User: Here is the target, the flagellar protein FliJ from Tateyamaria: MKELDMLKQLADLKHRHSELALTKLRNRESALRAELKRLQSLAHDTHCLPASDANLRAIGGDIIWLKWLAKNQRSLSIELAQVLAQKESLMAAFRMATGKKAVTEELMAQEALKMKADDRKKRLEQAIDLAQLQQQPRNQ
And here is the starting design, a 73-residue minibinder: SDVDDILLAVNPDEIDNLLEQIDEVDDFVDDVAEADGDMTEAEVRRKKRKLKRLVRRALRFLRRLRRRWRRSQ

A model of the two together, with the target as the first chain:
Amino acid sequence: MKELDMLKQLADLKHRHSELALTKLRNRESALRAELKRLQSLAHDTHCLPASDANLRAIGGDIIWLKWLAKNQRSLSIELAQVLAQKESLMAAFRMATGKKAVTEELMAQEALKMKADDRKKRLEQAIDLAQLQQQPRNQ
Amino acid sequence: SDVDDILLAVNPDEIDNLLEQIDEVDDFVDDVAEADGDMTEAEVRRKKRKLKRLVRRALRFLRRLRRRWRRSQ
């Protein structure tokens, strides 16, 4: 009984730890996707620059800028791939921790039902014993 | 809850140690579950004592972390 309560505490802790780790990773994923979208928009805006004065300065500057954007997009894409791989592993760990927690909770419920059944059985046995004592032969 | 605060605030190395102790408990439970149909009453009692020891060790470590965190508040 106390051992099962202790197991539940550990299962709850592991479940909560995996939940927090997964939340952190999902937040990092969202941030990376948002930054990639921003860089894609900047690259699009660079391709849409007006031709006149911008072309003389921008031929070299735009090429350098677009190259920098592409390098950063590649770096963020690599990090996002790493985050997605970690997310798969953490999701598996979360499912296991959730399963362990659920099994522990089911075992606690089964033990509570068994205790109720045992108590009912004891009270029935006491009632039978009392009834048998009331039926004892008339001995002196 | 204070469990969330402890998990977020305490030294990551100490959280890793706690998780390793919990993993030891999980591995033991899995090993027992694989062998459950073949155990005698004496073996079941011995396995329950070992499980109790492992769980208590992990919970004592958690209590130490909780006390340290509370003192730092």
Where do they meet?

Expert: The binder's three helices lie against a helical stretch of the target, where Met6, Leu7, Leu10, Leu13 and Leu20 offer a greasy surface bordered by charged Glu3, Lys14, Arg16 and Lys100. All structures and outcomes here are computed from modelled interfaces, not measured.

User: Take the binder mutant Asp4Gln/Leu51Ile/Leu59Ser. Asp4 forms a salt bridge with target Arg16, Leu51 touches target Leu7, and Leu59 covers Met6, Gln9 and Leu10. How does it fare?

Expert: It ranks worse than the start, with no reliable placement on the target. Losing a charge pair and shrinking a hydrophobic side chain could both hurt.

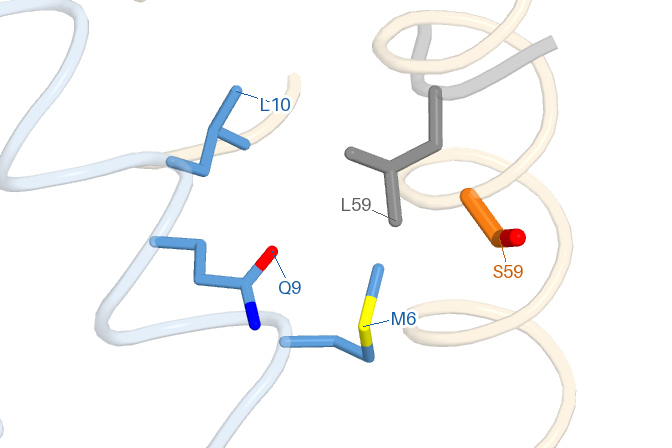
Leu59Ser beside target Met6, Gln9 and Leu10, with the old side chain gray, the new one orange and target residues blue. Only one of the repeated predictions is pictured each time, with dashes for its possible hydrogen bonds; a bond that most other predictions lack is treated as absent in the text.

User: What about Leu62Tyr? Leu62 rests on target Leu13.

Expert: This ranks better and becomes the current lead. Tyr62 stays on Leu13, perhaps covering it more broadly with its ring. Binder Asp4 gains target Leu20, while binder Leu7 and Leu18 lose Leu13.

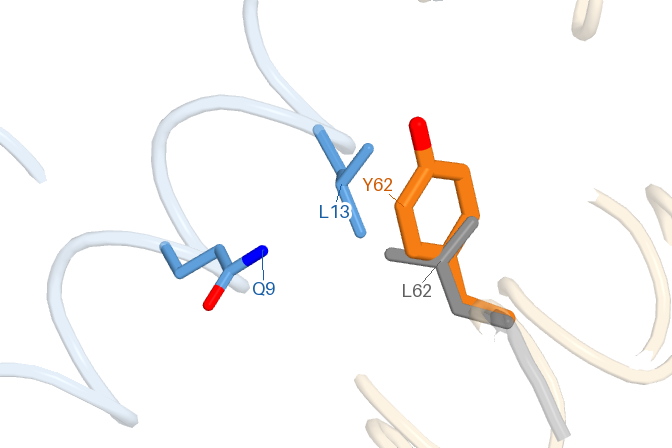
Leu62Tyr with target Gln9 and Leu13.

User: And Val25Tyr/Leu51Ala/Leu59Glu? Val25 touches target Leu10, Leu51 meets target Leu7, and Leu59 spans Met6, Gln9 and Leu10.

Expert: It ranks far worse, and no dependable pose emerges. Crowding, lost packing or a charge against greasy residues could each be responsible.

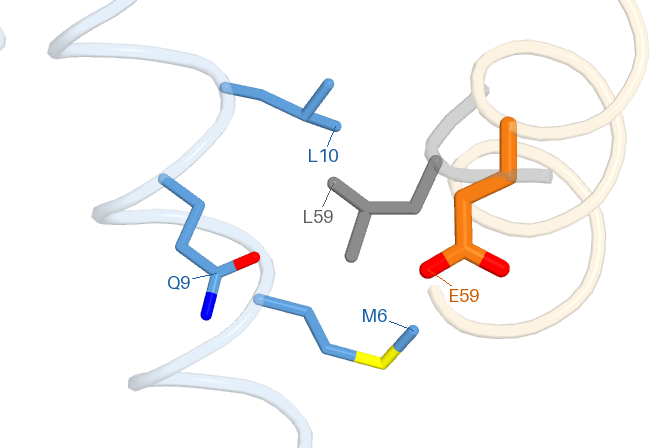
Leu59Glu with target Met6, Gln9 and Leu10.

User: Consider Leu19Met/Val44Arg/Arg56His. Leu19 touches target His17, Val44 has no stable partner, and Arg56 lies on target Met6, near the like-charged Lys2.

Expert: The mutant ranks better, so all three edits carry forward. Met19 reaches target Lys14 as well as His17, His56 keeps Met6, and Arg44 finds no steady contact. Binder Asp26 loses its salt bridge to Lys14. Methionine's reach or reduced repulsion may help, but neither is isolated.

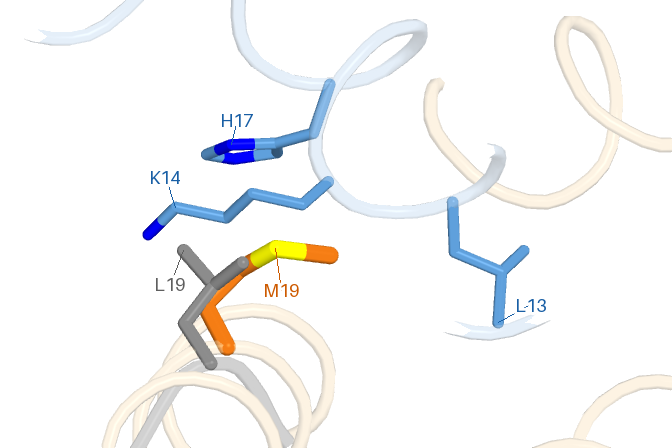
Leu19Met with target Leu13, Lys14 and His17.

User: Lys52 forms a salt bridge with target Glu3. What does Lys52Phe do?

Expert: The ranking hardly moves, and the current lead stays. Phe52 still leans on Glu3, suggesting the charge pair is dispensable.

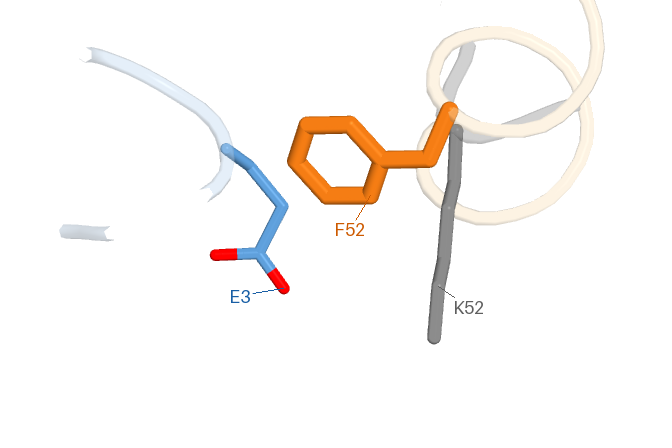
Lys52Phe with target Glu3.

User: How about Leu7Gln/Ala58Phe/Tyr62Trp? Binder Leu7 lies along target Arg16, His17 and Leu20, Ala58 faces Leu10, and Tyr62 meets Leu13.

Expert: That ranks far worse, without a trustworthy pose. Glutamine may weaken hydrophobic packing, or the larger rings may not fit.

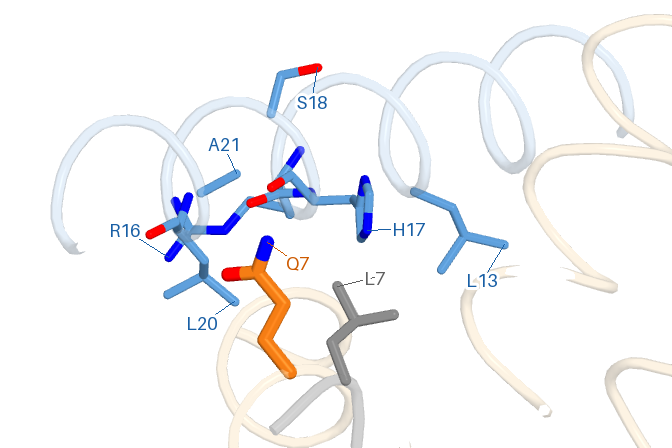
Leu7Gln laid onto the earlier design's pose, near target Leu13, Arg16, His17 and Leu20.

User: And Leu7Met/Lys52Ser/His56Tyr? Binder Leu7 has those same partners, Lys52 pairs with target Glu3, and His56 touches Met6.

Expert: It ties with the current lead and is set aside. Met7 touches target Leu13, His17 and Leu20, Ser52 hydrogen-bonds to Glu3, and Tyr56 has no lasting contact. Methionine plausibly preserves leucine's greasy character, though gains and losses could be cancelling.

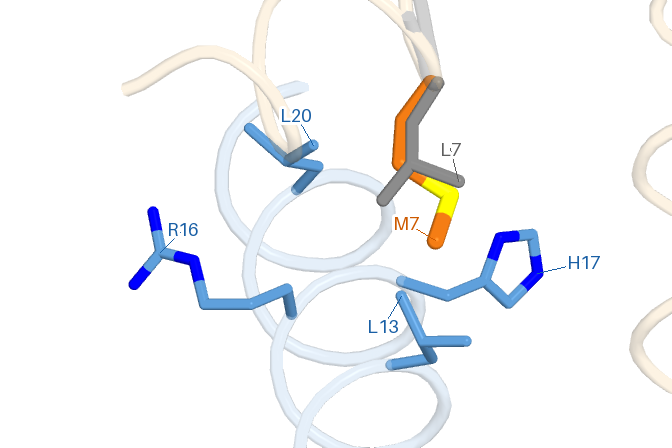
Leu7Met with target Leu13, Arg16, His17 and Leu20.

User: Ala33 has no steady target contact. What happens with Ala33Met?

Expert: It ranks about the same and is not kept. Met33 finds no stable partner either, and binder Lys52 loses its salt bridge to target Glu3.

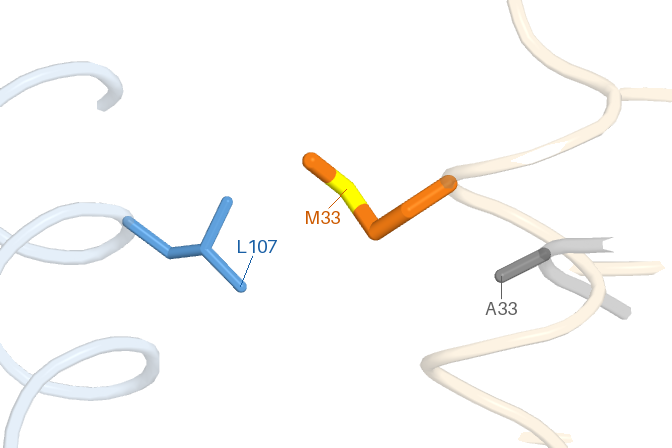
Ala33Met with target Leu107.

User: What of Asp26Leu? Asp26 sits against target Lys100.

Expert: It ranks better and takes over as the current lead. Leu26 touches target Ala11, Lys14 and Lys100. Lysine has a long hydrocarbon stem, so this spot probably suits a greasy side chain. Binder Asp27 now forms a salt bridge with Lys100, and Val29 replaces Val55 against target Leu7.

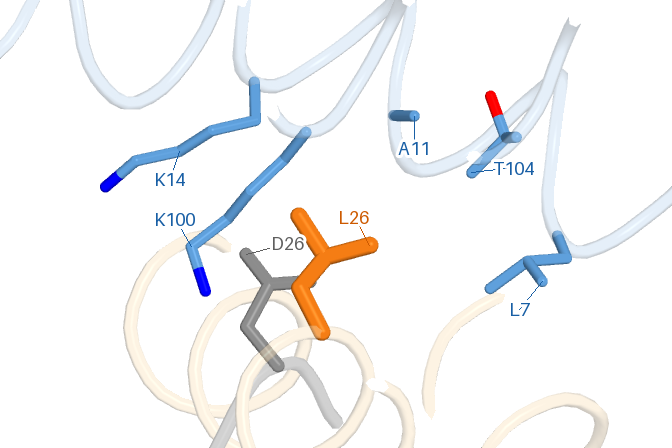
Asp26Leu with target Leu7, Ala11, Lys14, Lys100 and Thr104.

User: Take Ala33Met/His56Arg/Leu59Met. Ala33 still lacks a partner, His56 touches target Met6 and hydrogen-bonds to Glu3, and Leu59 covers Met6, Gln9 and Leu10.

Expert: Together they rank better, and all three join the current lead. Met33 now reaches target Val103, Glu106 and Leu107, Arg56 forms a salt bridge with Glu3, and Met59 keeps leucine's partners. Binder Arg44 ends up near the like-charged target Lys114. The added packing and charge pair may both help. Ala33Met made no difference alone earlier, so any benefit probably depends on its surroundings.

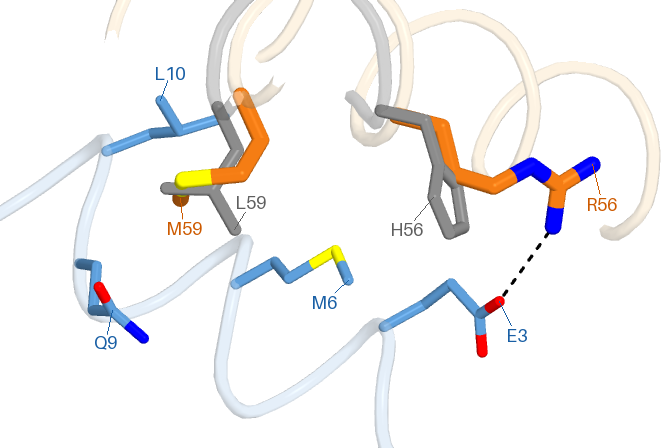
Leu59Met and His56Arg with target Glu3, Met6, Gln9 and Leu10.

User: Lys52 now touches target Met1 and Glu3. How does Lys52Phe fare here?

Expert: Again the ranking is level, so lysine stays. Phe52 contacts target Glu3 and Leu4, apparently an even trade.

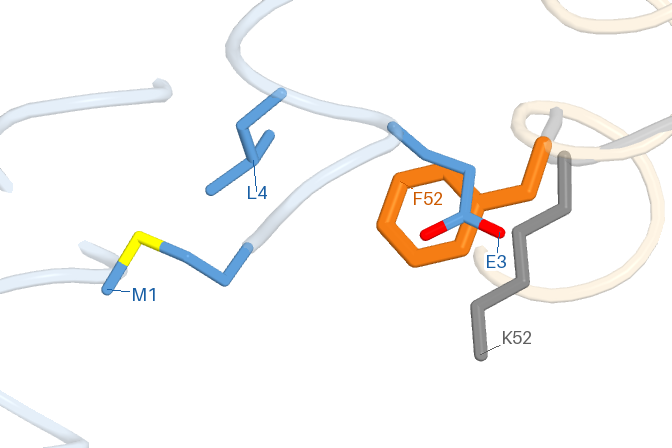
Lys52Phe with target Met1, Glu3 and Leu4.

User: And Asp36Gln, where Asp36 only grazes target Gln110?

Expert: It makes no real difference and is dropped. Gln36 just brushes the same residue, so the position looks peripheral.

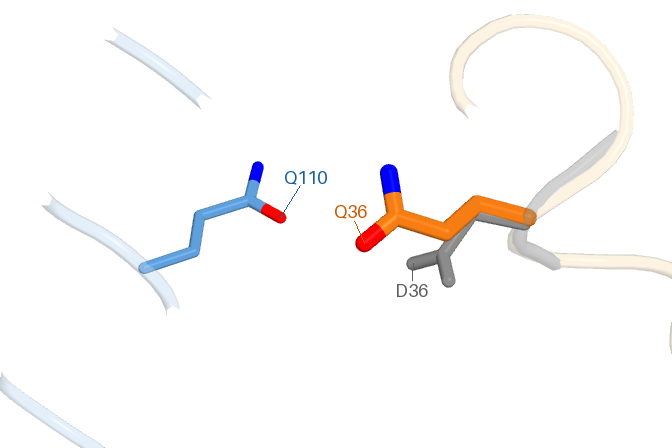
Asp36Gln with target Gln110.

User: What about Val3Glu/Ile22Tyr/Val25Thr? Val3 skims target Leu13 and Arg16, Ile22 nestles among Leu10, Leu13 and Lys14, and Val25 brushes target Leu7 and Leu10.

Expert: This ranks far worse, and the binder has no convincing placement. Tyrosine may be too bulky for Ile22's central seat, though the other edits add polarity near target leucines and could share the blame.

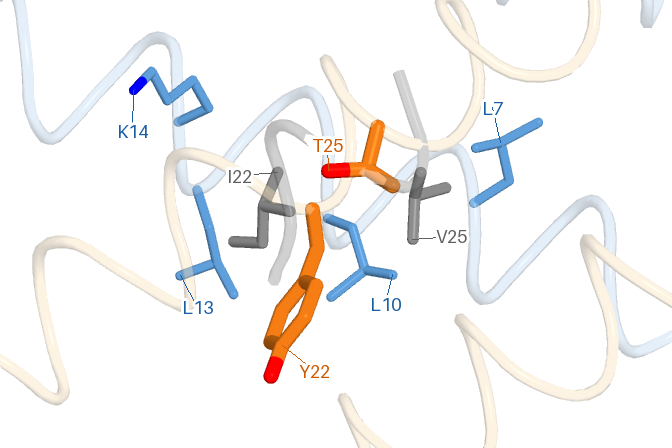
Ile22Tyr and Val25Thr laid onto the earlier design's pose, with target Leu7, Leu10, Leu13 and Lys14.

User: Consider Val3Met/Thr40Ser/Lys48Met. Val3 has those light contacts, Thr40 sits in a loop without a partner, and Lys48 touches target Met1 and forms a salt bridge with Glu111.

Expert: It ranks alongside the current lead, which stays. Met3 lies against target Asp12, Leu13 and Arg16, Ser40 remains unengaged, and Met48 touches Glu111 without the charge pair.

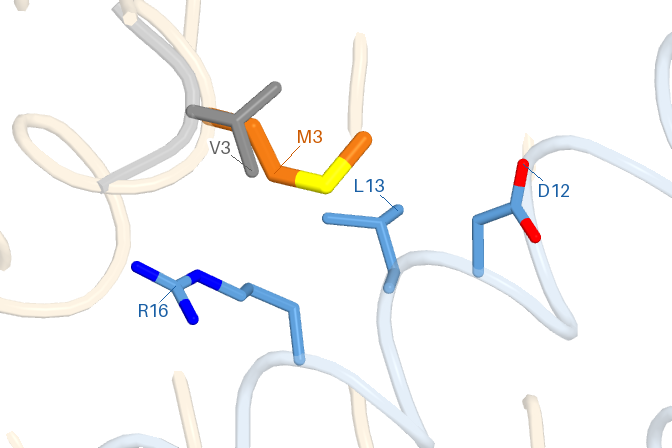
Val3Met with target Asp12, Leu13 and Arg16.

User: Then what does Val3Met do alone?

Expert: The ranking is essentially unchanged, so valine stays. Met3 makes the same new contacts, which bring no evident gain. That suggests the other two edits were together roughly neutral too.

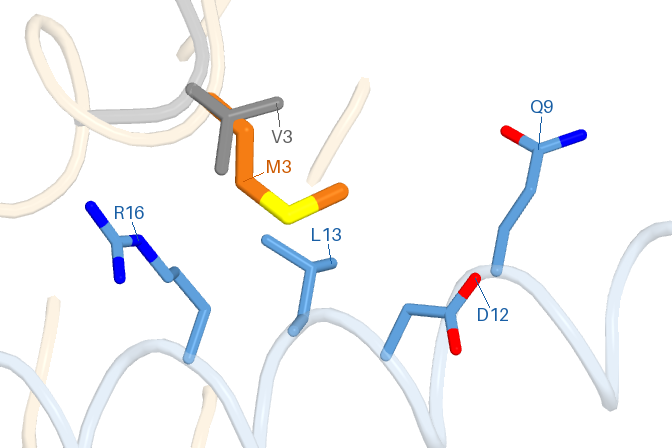
Val3Met with target Gln9, Asp12, Leu13 and Arg16.

User: Binder Leu8 rests on target Leu20. How about Leu8Asn?

Expert: It ranks about equally and is not adopted. Asn8 only skims target Leu20 and Lys24, so this contact at the rim seems to matter little.

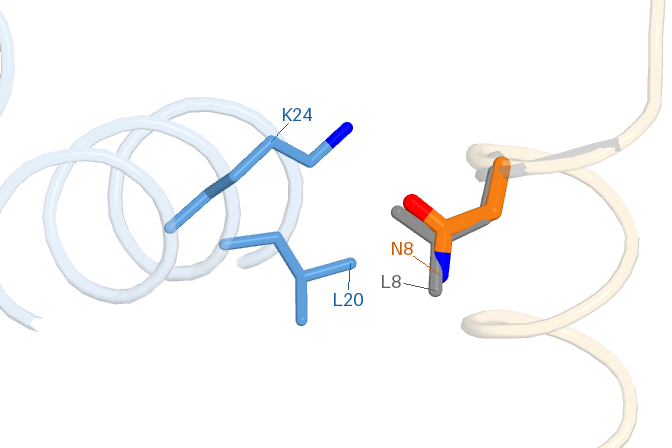
Leu8Asn with target Leu20 and Lys24.

User: And Ile15Leu? Ile15 lightly touches target His17.

Expert: The ranking holds steady, as does the current lead. Leu15 sits more fully against His17, but the contacts don't explain why that brings no gain.

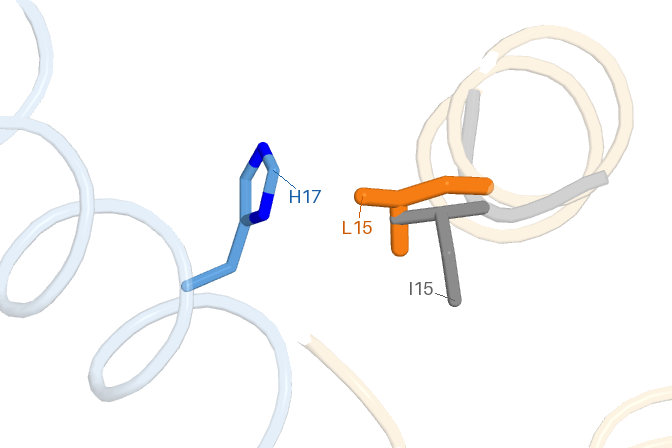
Ile15Leu with target His17.

User: Which design is best overall?

Expert: The one carrying Leu19Met/Asp26Leu/Ala33Met/Val44Arg/Leu59Met/Leu62Tyr, with position 56 back to arginine. It ranks far better than the start, and its interface is confidently predicted.
Its sequence is: SDVDDILLAVNPDEIDNLMEQIDEVLDFVDDVMEADGDMTEAERRRKKRKLKRLVRRAMRFYRRLRRRWRRSQ

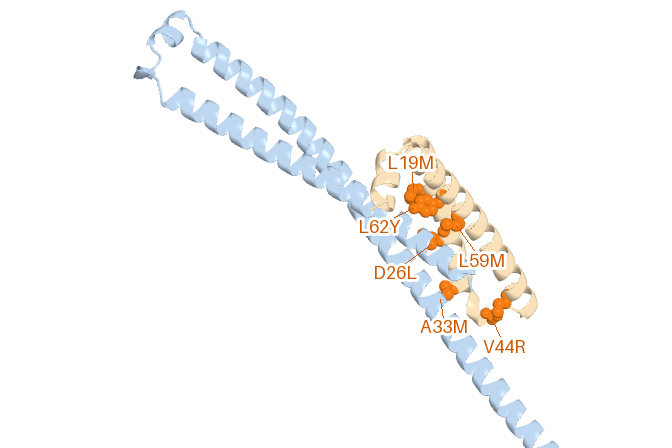
The final complex, target pale blue and binder pale orange, with side chains that differ from the start as orange spheres.

User: So what does this target want from a binder?

Expert: The predictions favor a hydrophobic core over the target's Met6, Leu7, Leu10 and Leu13, supplied by binder Ile22, Val29, Val55, Ala58, Met59 and Tyr62. Binder Leu7 and Met19 extend the cover to target His17, and Met33 reaches Val103 and Leu107. The clearest single gains are tyrosine at binder position 62 and leucine at 26, against the target's lysine stems.

Complementary charges line the rim: binder Asp4 with target Arg16, Asp23 with Lys14, Asp27 and Asp30 with Lys100, Lys48 with Glu111, and Arg56 with Glu3. Binder positions 8, 15, 36 and 52 tolerate the changes tried.

The predictions disfavor mutants with polar side chains at binder positions 7 or 59, or with bulky rings at 22, 25 or 58. Those edits all came in combinations, so treat each as a warning rather than an established cause.